# Mutating a minibinder against a guanylate cyclase domain-containing protein

Target, from unclassified Betaproteobacteria: MLYAELRNFTRLSDVLEPAKVLQLANEFFELTARMVGAQKGKTLAVQNDTMLAILGGAGQALKAAQEVQREFAPVGERWKDEYGLPAAAALGVHVGEAVLGMAGPPGAQQLVALGDCVSIAERLVHRARAGEIVLSADMMKALGPAAGTLGAKPLPPLDLGHRRPALPIYGILLETRLDFT

Starting binder, 64 residues: DKEKILDLLERADKIQKIEFDNGEIQYLIKLNGEFYQIIRDGDDYTAYKAYLRENGYLKPVERV

Structure prediction before any mutation:
């Protein structure tokens, strides 16, 4: 499960005309879908400033997340240069079981994912800082020894409630353009 | 170490501030030839020692 969120979407909506906001949001969504598709993933849902995707494995999910951050960074800098509005991607990645199926009325059915792992992935993206990929401990385990090379840093654990142990989570913080010298 | 991080911000030679709509604030600072990235979430601060790459991007390396 990969959740992608565009940070500063509310600011975009506040200062730009609606058609421009939609254009910029679609730049983010189309870029994200391209990176997911390059890893043979499927985009499931787009809501406001977020996109949910599924991928076949932990390595594919991580690669897609890294490519989104790498590819979006110059896009966000262009938006800042053109519109004075800094923007960044924030990503949450988790591995777990979900039920996939078509849901909705006839003529408007959509492929949806349901399960605990969907909720966890969403909560991971809400813990992500701008320009960060947040990974669950489940992701770190599924990546195996390669996880040791990521430079991922522990973050405060995610509270799962219902007397469940808190979920360890990790962040990978990307580079940011420095505007002064 | 919130006090140490606030001291870095106070003494910074140059500061770039980036605000996000979720309340997150990021500071990119230069102090005595060194670079830092500081991330504020409400009253919680995290600081990273960073280095400036040839492409003009600041890469965080080590938590302070």
């Amino acid at each position: 499960m990969l959740y992608a969120e565009l940070r500063n979407f509310t600011r975009l909506s506040d200062v730009l005309e609606p058609a421009k906001v939609l254009q910029l949001a679609n730049e983010f969504f189309e870029l994200t879908a391209r990176m997911v598709g390059a890893q043979k993933g499927k985009t499931l849902a787009v809501q406001n400033d977020t996109m949910l995707a599924i991928l076949g494995g932990a390595g594919q999910a991580l690669k897609a997340a890294q490519e989104v951050q790498r590819e979006f960074a110059p896009v966000g800098e262009r938006w800042k240069d053109e519109y004075g509005l800094p923007a960044a991607a924030a990503l949450g990645v988790h591995v777990g079981e979900a039920v996939l199926g078509m849901a909705g009325p006839p003529g408007a059915q959509q492929l949806v994912a349901l399960g605990d792992c969907v909720s966890i992935a969403e909560r991971l993206v809400h813990r992500a800082r701008a320009g960060e990929i947040v990974l669950s401990a489940d992701m770190m385990k599924a990546l195996g020894p390669a996880a040791g090379t990521l430079g991922a840093k522990p973050l405060p654990p995610l509270d799962l409630g219902h007397r469940r142990p808190a979920l360890p989570i990790y962040g990978i913080l990307l580079e940011t353009r420095l505007d002064f010298t | 170490d919130k006090e140490k991080i606030l001291d870095l911000l106070e003494r910074a030679d140059k500061i770039q501030k980036i605000e996000f709509d979720n309340g997150e604030i990021q500071y990119l600072i230069k102090l005595n030839g060194e670079f830092y990235q500081i991330i504020r979430d409400g009253d919680d601060y995290t600081a990273y020692k960073a280095y400036l790459r040839e492409n003009g991007y600041l890469k965080p390396v080590e938590r302070v």

The binder's strands met two main parts of the target. Binder Phe20, Asp21 and Glu24 sat against the patch around target Arg7 to Arg11, Arg129 and Ala130. The target's C-terminal loop, Leu173 to Thr181, lay across the binder's sheet and formed backbone hydrogen bonds with its fifth strand. All structures and binding effects here were computed with a model, not measured.

Each mutant was built on, and compared with, the best design so far, called the incumbent.

## Lys14Arg

Predicted affinity fell sharply with Lys14Arg. On the first strand, the lysine had rested against target Phe180 and hydrogen-bonded to the Thr181 backbone. Arginine kept the positive charge, yet the mutant could not be placed reliably, leaving no contacts to explain the loss.

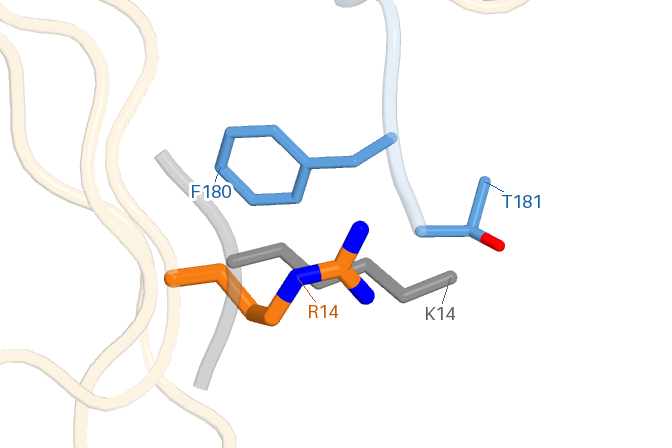
Lys14Arg beside target Phe180 and Thr181, with the old side chain gray, the new one orange and target residues blue. These views use one predicted model apiece and draw its polar contacts as dashes; the text follows the consensus of the predictions, so the two can differ.

## Lys59Phe

Lys59Phe also sent predicted affinity far down. This fifth-strand lysine had only grazed target Glu175, and the mutant had no dependable binding geometry. Losing a positive charge near that acid may have mattered.

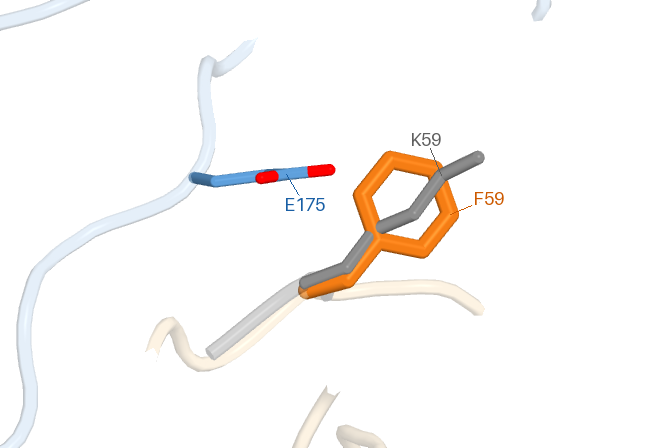
Lys59Phe beside target Glu175.

## Glu19Lys

With Glu19Lys, predicted affinity dropped steeply. The first-strand glutamate had bonded to target Asn8 and Arg11 through its backbone, which lysine could in principle also do. The mutant's placement was uncertain, but repulsion from Arg11 was a plausible cause.

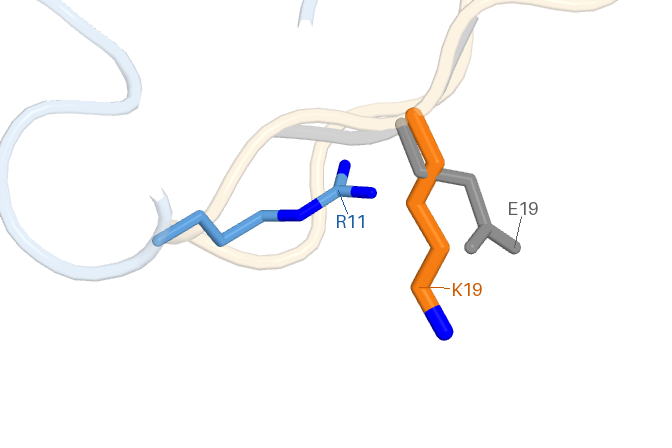
Glu19Lys near target Arg11.

## Lys30Thr

Lys30Thr caused a large fall in predicted affinity. The long lysine had reached from the second strand to target Phe180. A short, branched threonine probably could not cover that ring, though no trustworthy complex emerged to confirm it.

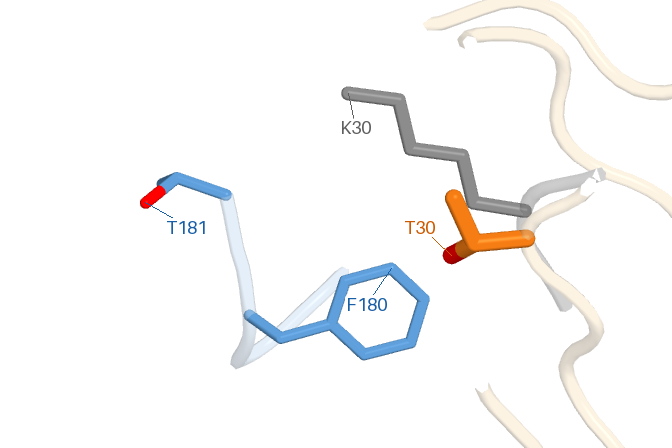
Lys30Thr overlaid on the incumbent's pose, with target Phe180 and Thr181.

## Tyr57Gln

Predicted affinity plunged with Tyr57Gln. The fifth-strand tyrosine had lain along target Glu175, Thr176 and Arg177, whereas the mutant found no convincing fit. That loop may have needed the broad surface of a ring.

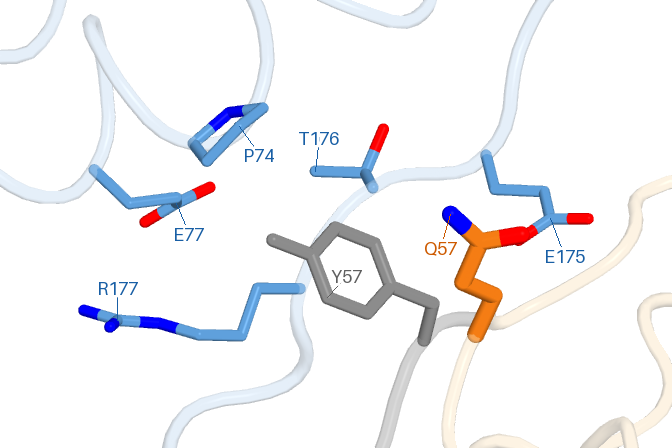
Tyr57Gln overlaid on the incumbent's pose, with target Glu77 and Glu175 to Arg177.

## Glu24Met and Lys30Phe

Together, Glu24Met and Lys30Phe lowered predicted affinity greatly. On the second strand, Glu24 had touched target Arg129 and Ala130 and hydrogen-bonded to the latter's backbone, while Lys30 had met target Phe180. Methionine would be a poor substitute in that bond, but without a reliable complex or separate mutants, neither change could be blamed.

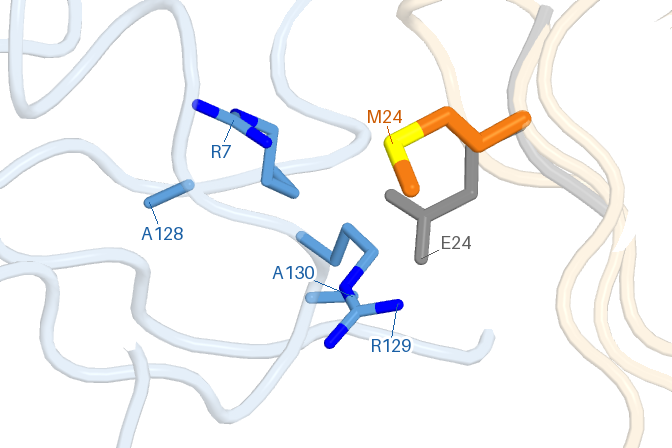
Glu24Met overlaid on the incumbent's pose, with target Arg7, Arg129 and Ala130.

## Lys14Arg and Gln37His

Predicted affinity rose when Lys14Arg came with Gln37His, and this mutant became the incumbent. On the third strand, Gln37 had only brushed target Leu173 and Thr176, while histidine settled against Leu173. Arg14 still met target Phe180 but lacked the bond to Thr181, and binder Asp21 lost its bond to the target Asn8 backbone.

Since Lys14Arg alone had fared badly, His37 made the difference in this background, perhaps by giving the leucine a flat ring to lean on. Whether Arg14 contributed anything remained unknown.

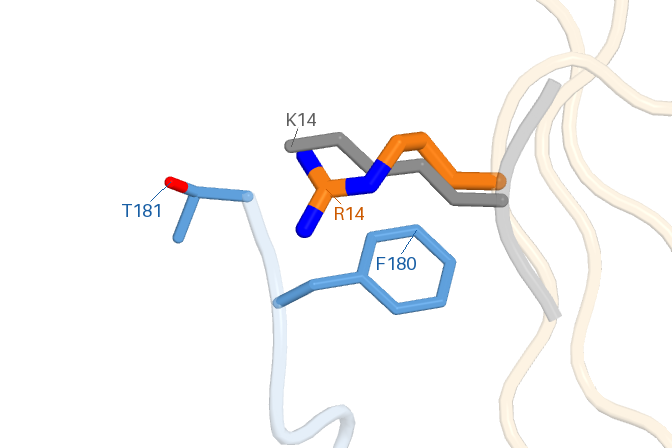
Lys14Arg beside target Phe180 and Thr181.

## Lys59Tyr

Lys59Tyr lowered predicted affinity. Like the lysine, tyrosine made only glancing contact with target Glu175, so the contacts did not explain the result. Both aromatic replacements here removed a positive charge, which would fit a longer-range attraction to that glutamate.

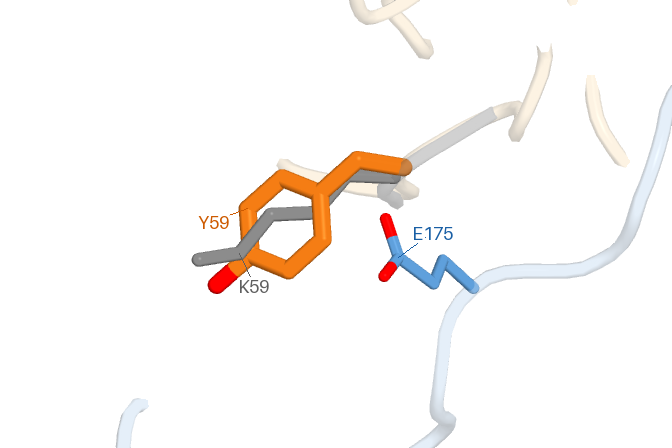
Lys59Tyr beside target Glu175.

## Ile18Met

Ile18Met raised predicted affinity and was carried forward. The first-strand isoleucine had touched target Pro86, and methionine kept that contact while also reaching Thr176. Its longer, flexible chain probably filled the space between them better. Nearby, binder Phe20 traded target Ala88 for Pro86, and binder Asp21 regained its bond to the Asn8 backbone.

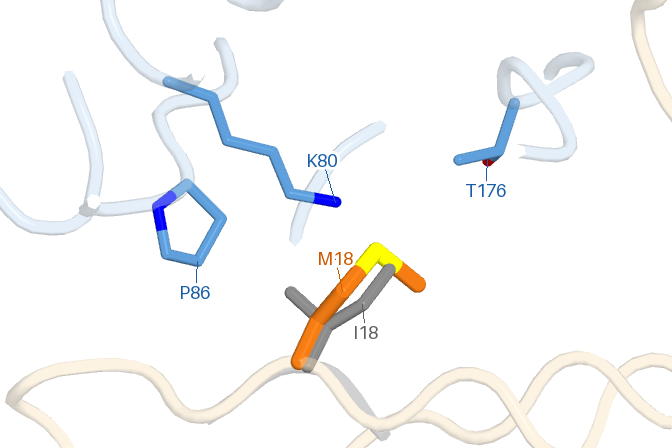
Ile18Met among target Lys80, Pro86 and Thr176.

## Arg53Pro

A steep fall in predicted affinity followed Arg53Pro. The fourth-strand arginine had lain against target Glu175 and formed a salt bridge with it, whereas proline made no lasting contact. Lacking a backbone NH, proline may also have disturbed the strand.

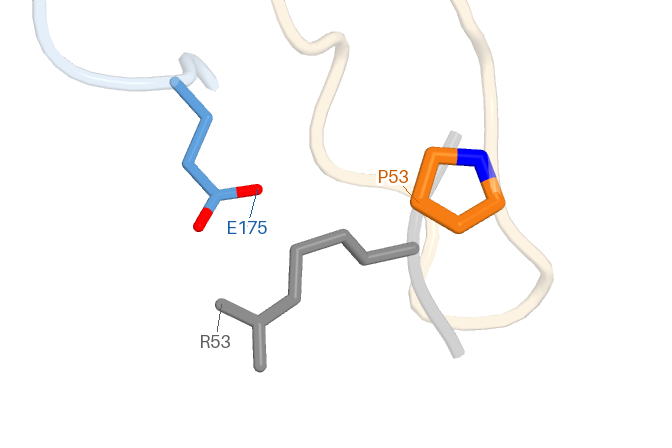
Arg53Pro near target Glu175.

## Met18Tyr and His37Val

Met18Tyr with His37Val brought predicted affinity down sharply. Tyr18 kept the contacts with target Pro86 and Thr176 and added hydrogen bonds to Lys80 and the Arg177 backbone, while binder Gln16 gained contact with target Leu178. Val37, however, scarcely reached target Leu173. The cost could have come from that lost packing or from accommodating the bulky tyrosine. Either way, added contacts did not guarantee a better design.

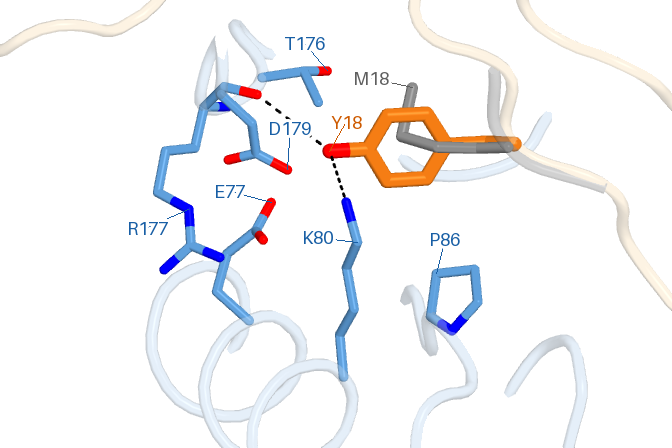
Met18Tyr among target Lys80, Pro86, Thr176 and Arg177.

## Arg53Met

Predicted affinity held about level with Arg53Met, so the incumbent kept its arginine. Methionine lost the salt bridge but still lay against target Glu175. This suggested that the charge was dispensable, and that proline had hurt through lost packing or backbone distortion.

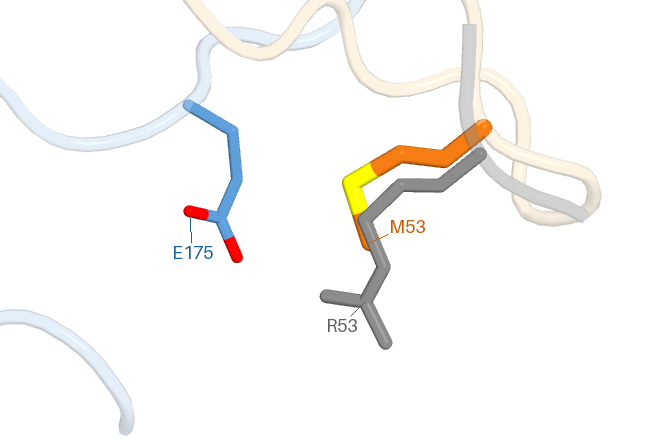
Arg53Met near target Glu175.

## Leu28Lys

Leu28Lys made predicted affinity fall heavily. The second-strand leucine had nestled against target Thr176 and Leu178. Lysine still touched Leu178 and hydrogen-bonded to Thr176 and the Arg177 backbone, and binder Lys59 gained contact with target Glu175. However, binder Gln16 lost its own bond to Arg177, and Met18 lost touch with Thr176. The new bonds probably could not repay the cost of putting a charge in a greasy patch and unsettling its neighbours.

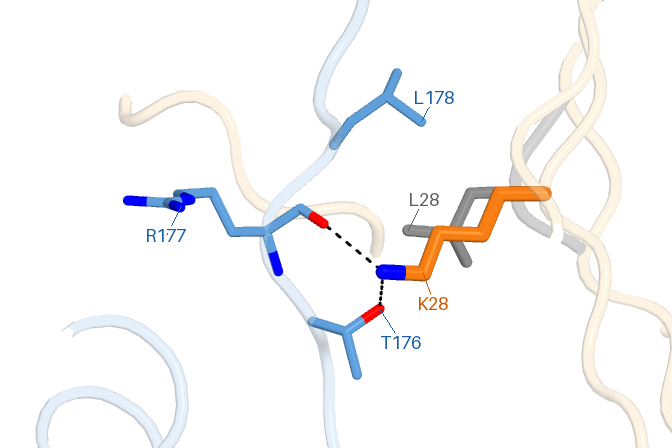
Leu28Lys against target Thr176, Arg177 and Leu178.

## Glu24Lys and Ile39Val

Predicted affinity fell a long way with Glu24Lys and Ile39Val. Glu24 had touched target Arg129 and bonded to the Ala130 backbone, and third-strand Ile39 had contacted target Arg129 and Leu173. No credible complex emerged. Lysine may have repelled Arg129 and the smaller valine may have left a gap, but their effects could not be separated.

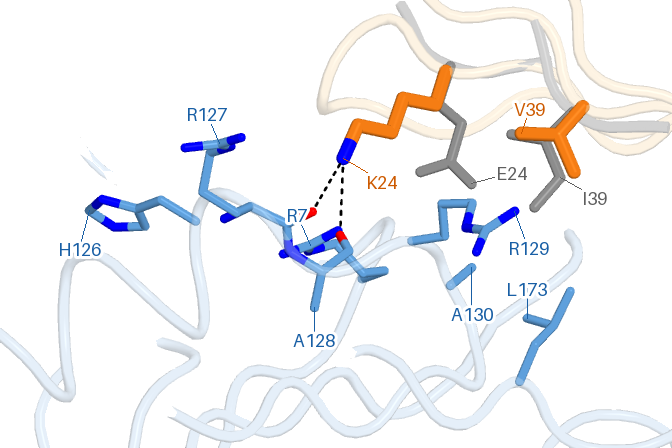
Glu24Lys and Ile39Val near target Arg7, Arg129, Ala130 and Leu173.

## Asp41Glu

With Asp41Glu, predicted affinity rose, and the mutation was kept. The third-strand aspartate had made no consistent contact, whereas glutamate lay against target Arg129 and formed a salt bridge. One extra methylene apparently brought the same charge within reach.

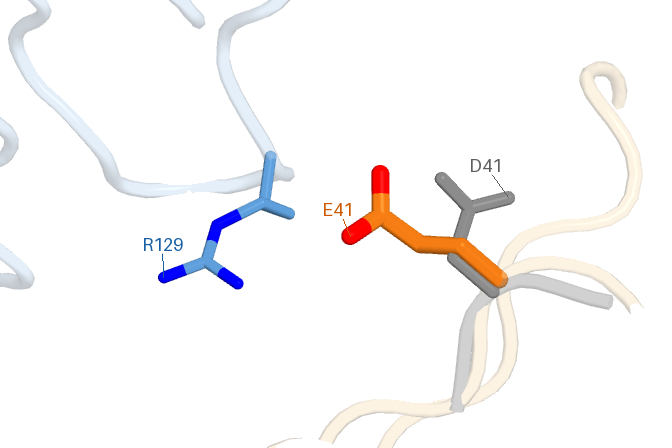
Asp41Glu beside target Arg129.

## The resulting design and what the target wanted

The best design carried Lys14Arg, Ile18Met, Gln37His and Asp41Glu. Its complex was modelled with confidence, and its predicted affinity stood far above that of the start.

Final binder: DKEKILDLLERADRIQKMEFDNGEIQYLIKLNGEFYHIIREGDDYTAYKAYLRENGYLKPVERV

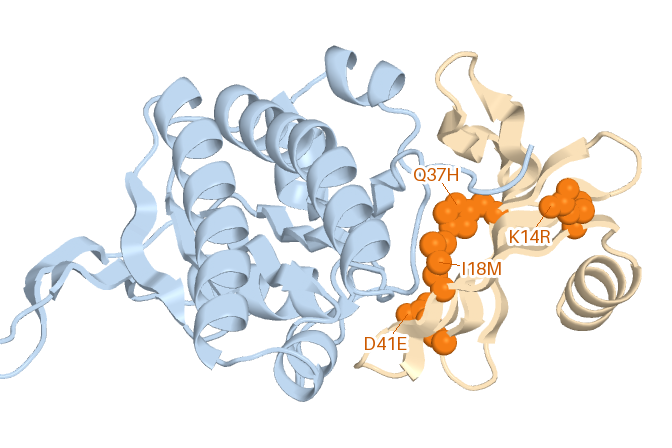
The final complex, with the target pale blue, the binder pale orange and the mutated side chains as orange spheres.

Along the target's C-terminal loop, the predictions favored close packing from the binder: flexible methionine at 18, nonpolar leucine at 28, a long lysine at 30, histidine at 37 and an aromatic tyrosine at 57. Position 53 accepted either arginine or methionine. Near the target's arginines they favored acids, with binder Glu24 and Glu41 beside Arg129, and Glu19 forming a salt bridge with Arg11 in the final model. Binder Gln16, Phe20 and Asp21, and the backbone pairing through Gly56 and Leu58, also carried the interface, though they were never varied.

The predictions argued against lysine at 19 or 28, proline at 53, aromatics at 59, and smaller polar residues at 30 or 57. Replacements at 24 and 39, and tyrosine at 18 or valine at 37, fared badly but were tried only in pairs. Overall, the favored changes were modest ones that reached a neighbouring target residue while largely preserving the existing packing.